User: A loop leucine, within reach by both side chain and backbone, marks this site on a bacterial anti-sigma factor antagonist. The binder is a nanobody.

Target sequence: MSFTLDRAEDVLTVAVDGQLIVTNRQEFKQAILDAADQGVRIVIVDFTHTGYIDSSGLGALVSLSRRLRDVNGDLRLVGLNDDLRTLFELTRLDALFPLFASRADALASR

Starting nanobody: QVQLQESGGGLVQPGSSLRLSCAASGFLFDEYFMAWVRQAPGKGPEWVSSIRGDGGRAWYATSVKGRFSISRDNPSKTLYLQMNSLRPEDSAVYYCARNGWWSSSDSKAYRGQGTQVTVSS

Co-folded model of the target and the binder:
Amino acid sequence: MSFTLDRAEDVLTVAVDGQLIVTNRQEFKQAILDAADQGVRIVIVDFTHTGYIDSSGLGALVSLSRRLRDVNGDLRLVGLNDDLRTLFELTRLDALFPLFASRADALASR
Amino acid sequence: QVQLQESGGGLVQPGSSLRLSCAASGFLFDEYFMAWVRQAPGKGPEWVSSIRGDGGRAWYATSVKGRFSISRDNPSKTLYLQMNSLRPEDSAVYYCARNGWWSSSDSKAYRGQGTQVTVSS
Repeated sequence: MSFTLDRAEDVLTVAVDGQLIVTNRQEFKQAILDAADQGVRIVIVDFTHTGYIDSSGLGALVSLSRRLRDVNGDLRLVGLNDDLRTLFELTRLDALFPLFASRADALASR
Repeated sequence: QVQLQESGGGLVQPGSSLRLSCAASGFLFDEYFMAWVRQAPGKGPEWVSSIRGDGGRAWYATSVKGRFSISRDNPSKTLYLQMNSLRPEDSAVYYCARNGWWSSSDSKAYRGQGTQVTVSS
């Protein structure tokens, strides 16, 4: 799995291509924590091209949200497909994250 | 089942204020982000504002920041949007939504019927 990082000021955008799962979630988590150590406070995770997230991937999102909150930041999720939105509803994760349809919407909230 | 009902819209002059309300039922209201989304004729839905379940943080679209204020009263399960300094471009149907996640084809869109806001002289 690969992901693409793009930073502008205190905003990091992370595009996840394919999957967020047990084998790649630590790399994903560490990249975001490293950016937060460098002053990033708003993290936008773009799932537009993501087909699957396992329980480890969901756990990484929850852990990152908590860690960002500790520094007055937040984790914003973009582009979940219908299957992933169902997964978030069934696990109640749609109650924990601000969800946006697009990067433009998520960025407008600065 | 989730139910959301918007009210408080109307026809007003530019520079006026309106307060929209949204009555919610059928879910654990205080555990969810809530949002206002608006749609003008011939345009797609436009996110306006979101607020966290505990009311402790709010987010605003650039076009409304400083003029609009979102709030919630969790005991009464009611979401509000205070709209000040209204402009003609704010004219739209305003929808209350559970966690601003909305597209035109979205079968998981939890939103109400909407309330019309028209700003004209």

How should I read the trials?

Advisor: All structures and binding effects here are computed, and none is measured. Each trial alters the template, meaning the best design so far. Numbering runs sequentially along each chain, without an antibody scheme.

User: In the binder, CDR1 Tyr32 rests on target Asp94 and Ala95. In CDR3, Trp101 has no stable contact and Lys108 grazes target Thr86 and Glu89. How does Y32W/W101M/K108H look for binding?

Advisor: Poor; predicted binding deteriorates. No reliable pose emerges. Tryptophan may be too bulky at position 32, but the changes cannot be separated.

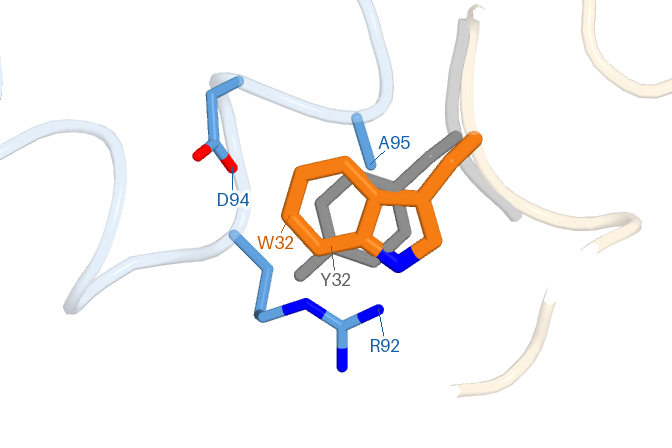
Y32W near target Arg92, Asp94 and Ala95, with the old side chain gray, the new orange and target residues blue. Each close-up shows one of several predicted models, with close polar atoms joined by dashes; the description keeps to bonds found in a majority of the models.

User: Y32Q/G100A replaces that tyrosine and CDR3 Gly100, which brushes target Leu99. Does it retain less affinity than the template?

Advisor: No, predicted affinity is about the same, so the template stays. Gln32 only skims target Asp94, while binder Trp59 and Trp101 gain packing, perhaps compensating.

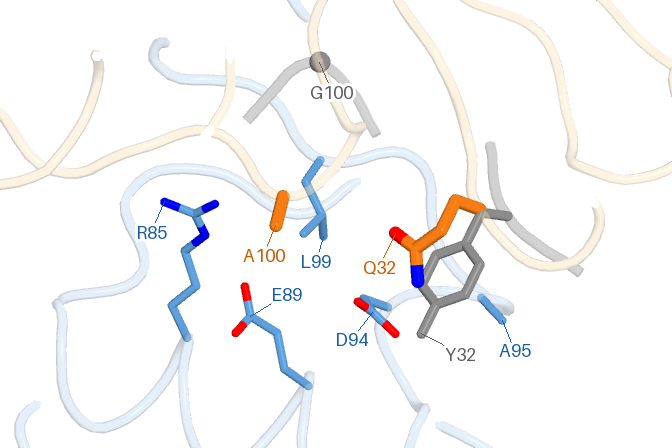
Y32Q/G100A with target Arg85, Glu89, Asp94, Ala95 and Leu99.

User: In CDR3, Asn99 hydrogen-bonds to the target backbone at Asp94, Phe97 and Leu99, and Tyr110 to target Glu89. Is N99D/Y110N beneficial, detrimental or neutral?

Advisor: Strongly detrimental in the prediction, with no dependable pose. Aspartate lacks the amide that donates hydrogen bonds to backbone carbonyls, a plausible cause, though losing the tyrosine may also matter.

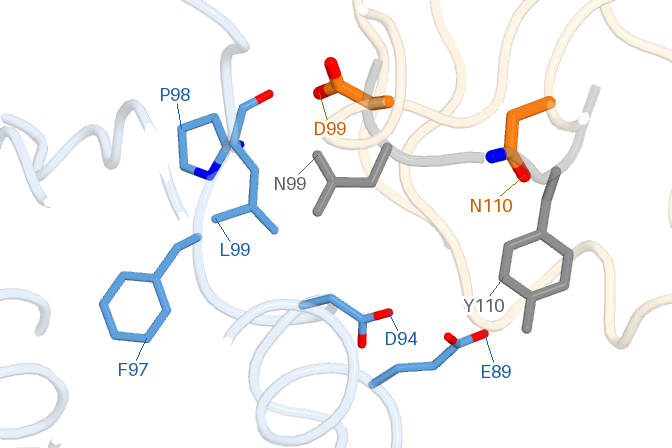
N99D/Y110N with target Glu89, Asp94, Phe97, Pro98 and Leu99.

User: CDR2 Trp59 lies against target Ser109, and CDR3 Asp106 forms a salt bridge with target Arg85. How does W59Q/D106Y look?

Advisor: Poor; modelled binding weakens. The binder's placement is uncertain, but losing either the aromatic surface or the charge pair could be responsible.

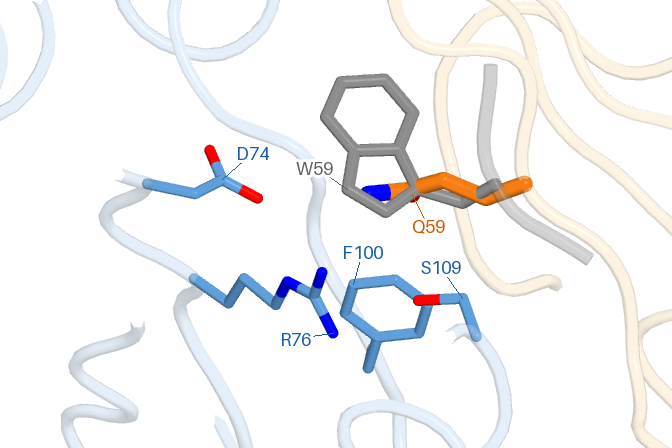
W59Q with target Asp74, Arg76, Phe100 and Ser109.

User: CDR1 Phe33 covers target Ala95 through Pro98. F33G/N99G/W101F replaces it, the backbone-binding Asn99 and the unengaged Trp101. Is less affinity retained?

Advisor: Yes, far less is predicted, and no clear pose forms. The glycines remove both a packing ring and a bonding amide, and probably loosen the loops.

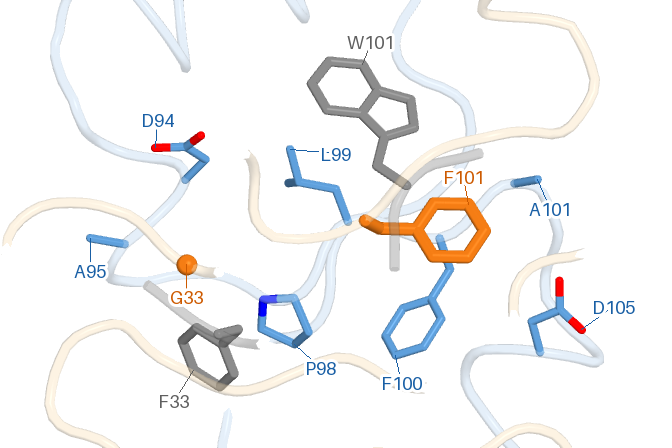
F33G and W101F with target Ala95, Pro98, Leu99 and Phe100.

User: Y32Q/S105E revisits the tyrosine on target Asp94 and Ala95, and alters CDR3 Ser105, which has no lasting contact. Which label fits?

Advisor: Beneficial, by prediction, and this becomes the template. Gln32 hydrogen-bonds to target Asp94, Glu105 finds no partner, and binder Asp106 loses its salt bridge. The new bond may help, but Y32Q was neutral alongside G100A, so glutamine alone cannot take the credit.

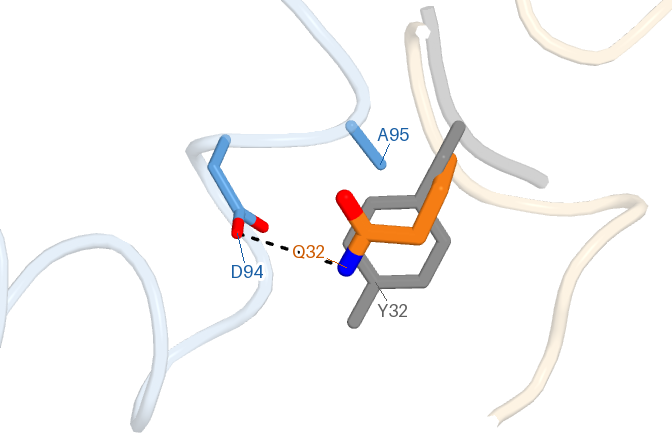
Y32Q with target Asp94 and Ala95.

User: CDR1 Glu31 forms a salt bridge with target Arg92, and binder Gly100 grazes target Arg85 and Leu99. How does E31A/G100D look?

Advisor: Poor; computed binding declines. Ala31 merely brushes target Ala95. Asp100 gains a salt bridge and a backbone hydrogen bond to target Arg85, but sits near target Glu89. That repulsion may outweigh the gains.

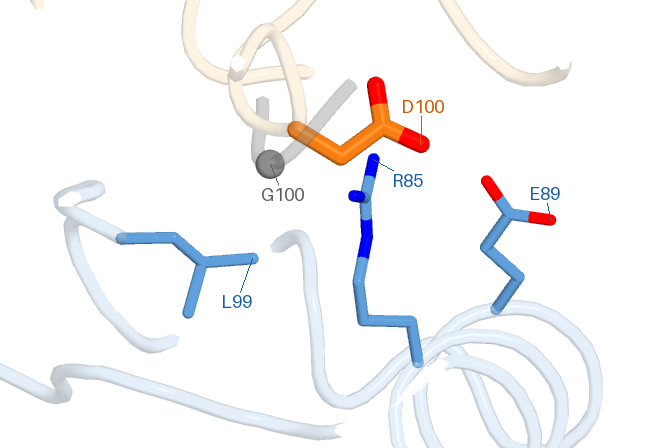
G100D with target Arg85, Glu89 and Leu99.

User: E31I/G100N/S107G changes the same two residues plus CDR3 Ser107, which lacks a steady contact. Does this variant hold less affinity?

Advisor: No, it is predicted to hold far more, and becomes the template. Asn100 bonds through its backbone to target Arg85, and both packs against target Leu99 and bonds to its backbone. Ile31 makes only slight contact and Gly107 nothing steady. Binder Gln32 and Phe33 now bond to the target backbone at Asp94 and Ala95, respectively. A neutral amide near target Glu89 and a reseated CDR1 may both contribute.

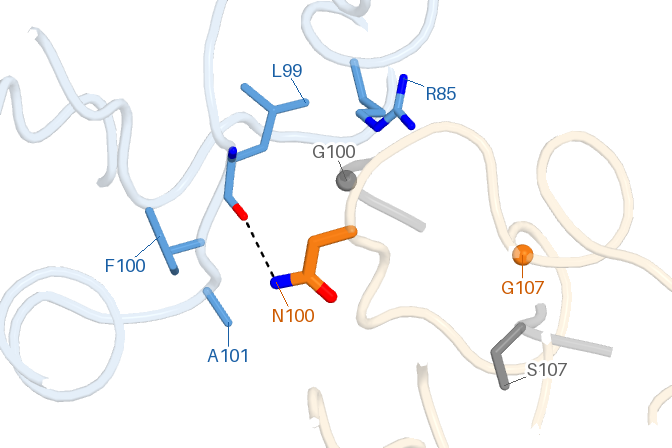
G100N and S107G with target Arg85, Leu99, Phe100 and Ala101.

User: CDR2 Arg52 lies against target Arg69 despite their like charges, and binder Asn99 keeps its backbone bonds. How would you label R52S/N99D?

Advisor: Strongly detrimental, as modelled, with no trustworthy pose. Any relief of repulsion is apparently outweighed. Both variants containing N99D fare badly, which points toward the lost amide.

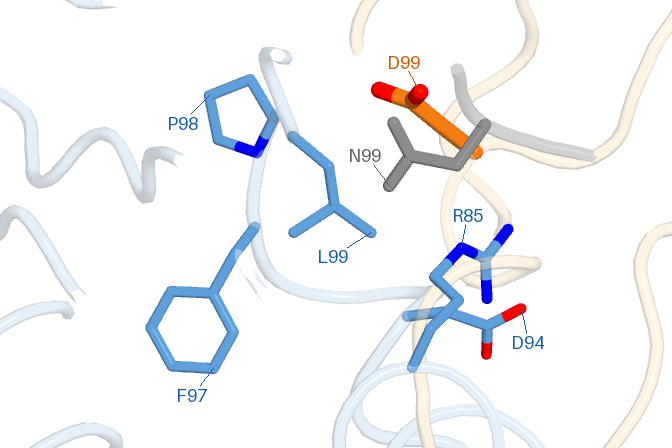
N99D, laid onto the earlier design's pose, with target Arg85, Asp94, Phe97 and Leu99.

User: A58T/N100S alters CDR2 Ala58, which has no regular partner, and the asparagine linking target Arg85 and Leu99. How does it look?

Advisor: Very poor; predicted binding falls sharply. Thr58 skims target Ser109. Ser100 keeps a bond to target Leu99 but loses Arg85, and binder Phe33 and Arg98 lose backbone bonds. Serine may be too short to support this network, though Thr58 could share the blame.

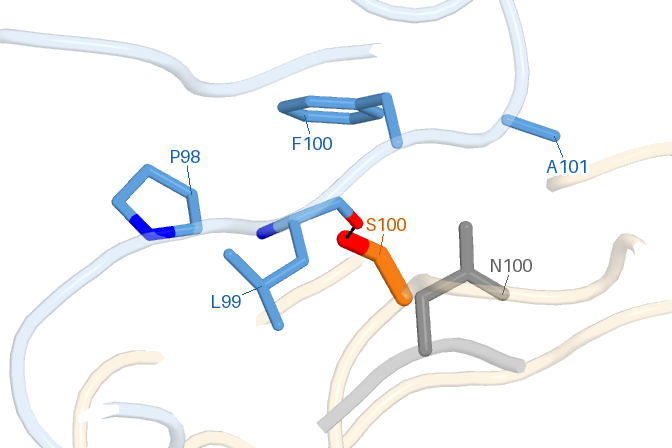
N100S with target Pro98, Leu99, Phe100 and Ala101.

User: Binder Phe33 covers target Ala95 through Pro98, CDR3 Trp102 lies across target Gly79, Leu80 and Leu99 through Ala101, and binder Tyr110 rests on target Arg85 and Glu89. Does F33W/W102V/Y110Q retain less affinity?

Advisor: Yes, much less is expected, and the pose is unresolved. Enlarging one ring while removing two others probably spoils the fit.

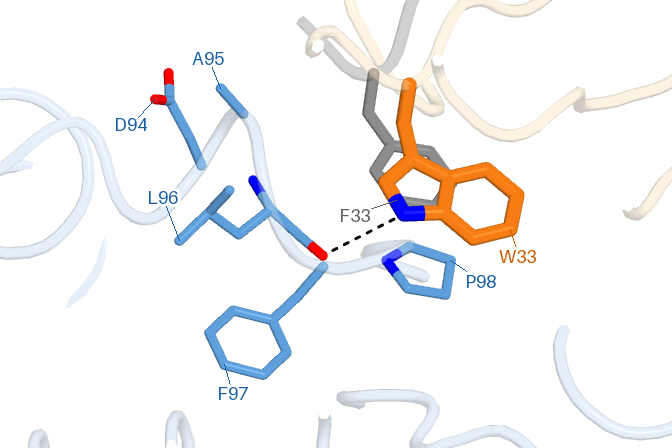
F33W with target Asp94 through Pro98.

User: CDR1 Leu28 and CDR2 Ala58 have no stable contacts, while binder Ile31 grazes target Ala95. Is L28P/I31E/A58T beneficial, detrimental or neutral?

Advisor: Highly detrimental, by prediction. Pro28 and Thr58 stay unengaged. Glu31 regains its salt bridge to target Arg92, but binder Gln32 and Phe33 lose their bonds to the target backbone. The bridge may hold CDR1 in a less favorable position.

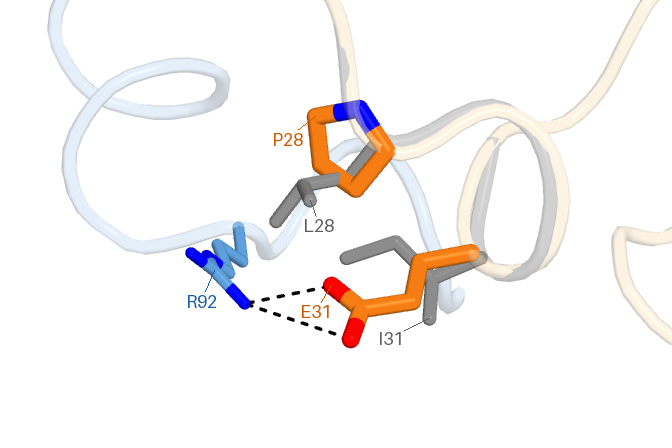
I31E and L28P near target Arg92, with the old binder laid onto the new pose.

User: Neither binder Leu28 nor CDR3 Ala109 touches the target consistently. How does L28P/A109K look?

Advisor: Promising: predicted binding improves, and this becomes the template. Lys109 hydrogen-bonds to target Thr86, Pro28 brushes target Arg92, and binder Arg57 gains a bond to the backbone of target Asn72. Lysine's reach may help, though its effect is not isolated. Proline alone now seems unlikely to explain the previous loss.

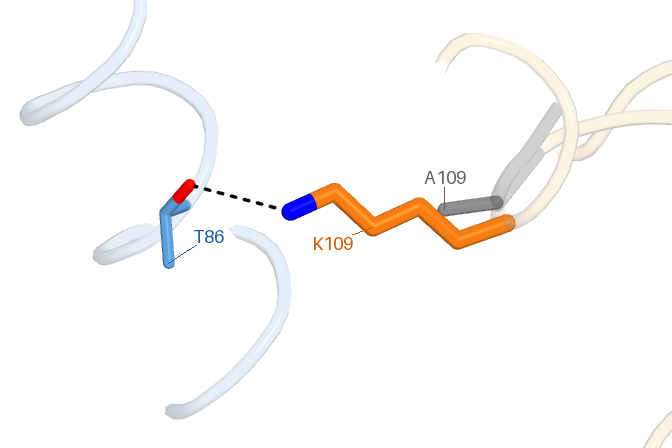
A109K with target Thr86.

User: Binder Ile31 skims target Ala95, and binder Asn99 still grips the target backbone. Does I31F/N99H retain less affinity?

Advisor: Yes, far less in the prediction, with no settled pose. Histidine's ring probably cannot match asparagine's bonding geometry, and Phe31 might add crowding.

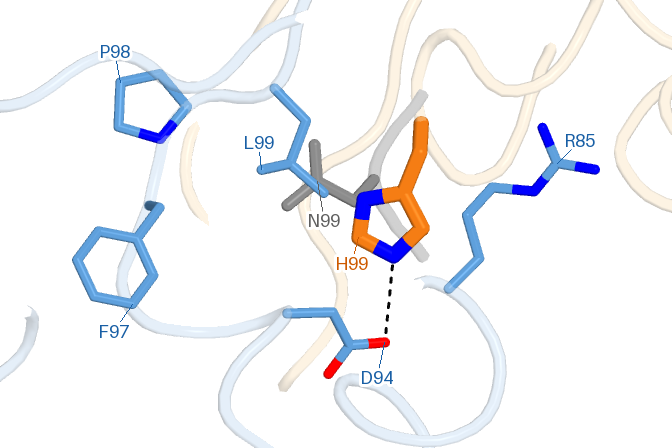
N99H with target Arg85, Asp94, Phe97, Pro98 and Leu99.

User: Binder Trp102 covers the patch around target Leu80 and Phe100, and binder Tyr110 meets target Arg85 and Glu89. Which label suits W102N/Y110H?

Advisor: Strongly detrimental, as computed. His110 keeps its packing and adds a bond to target Glu89, whereas Asn102 hardly reaches the patch, and binder Arg52, Arg57 and Lys65 lose contacts. Removing tryptophan's broad surface is the likelier cause.

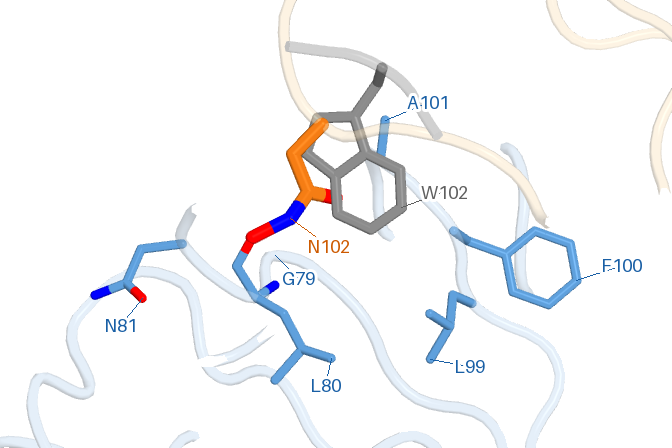
W102N with target Gly79, Leu80, Leu99, Phe100 and Ala101.

User: Binder Gln32 bonds to the backbone of target Asp94, and binder Asn100 links target Arg85 and Leu99. How does Q32G/N100I look?

Advisor: Very poor; modelled binding drops steeply, leaving no convincing pose. Neither replacement offers side-chain hydrogen bonds, which may explain it.

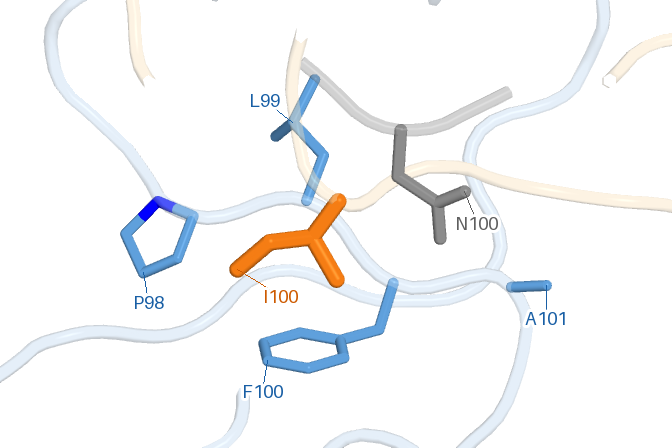
N100I with target Pro98, Leu99, Phe100 and Ala101.

User: Which design is best overall?

Advisor: The one carrying L28P/E31I/Y32Q/G100N/S105E/S107G/A109K. It is predicted to bind far better than the start, with a confidently modelled interface.

Final sequence: QVQLQESGGGLVQPGSSLRLSCAASGFPFDIQFMAWVRQAPGKGPEWVSSIRGDGGRAWYATSVKGRFSISRDNPSKTLYLQMNSLRPEDSAVYYCARNNWWSSEDGKKYRGQGTQVTVSS

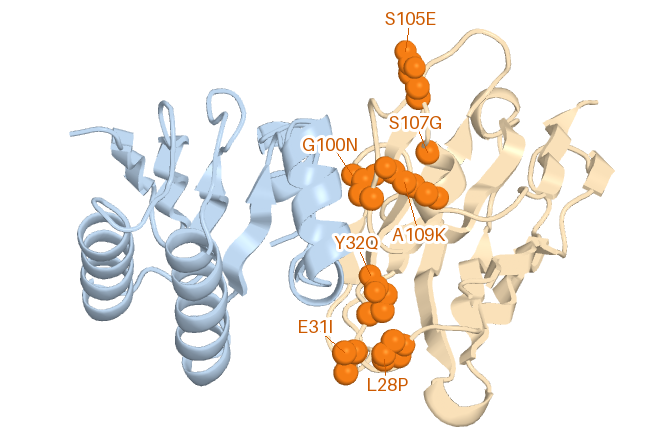
The final complex, with the target pale blue, the binder pale orange and side chains that differ from the start as orange spheres.

User: What does this target want from a binder?

Advisor: The predictions favor neutral amides at binder positions 32, 99 and 100, hydrogen-bonding to the target backbone between Asp94 and Leu99. Around them they favor aromatic packing: binder Phe33 on target Ala95 through Pro98, binder Trp59 and Trp102 around target Phe100, and binder Tyr110 on target Arg85 and Glu89. Binder Lys109 adds a polar contact with target Thr86, while binder Asp54 and Arg57, never varied, pair with target Arg69 and Asp74.

They disfavor variants that replace binder Asn99, shrink the contacting aromatics, or put aspartate, serine or isoleucine at position 100. A salt bridge from position 31 seems not worth losing CDR1's backbone bonds. Because changes always come in groups, each preference remains an inference.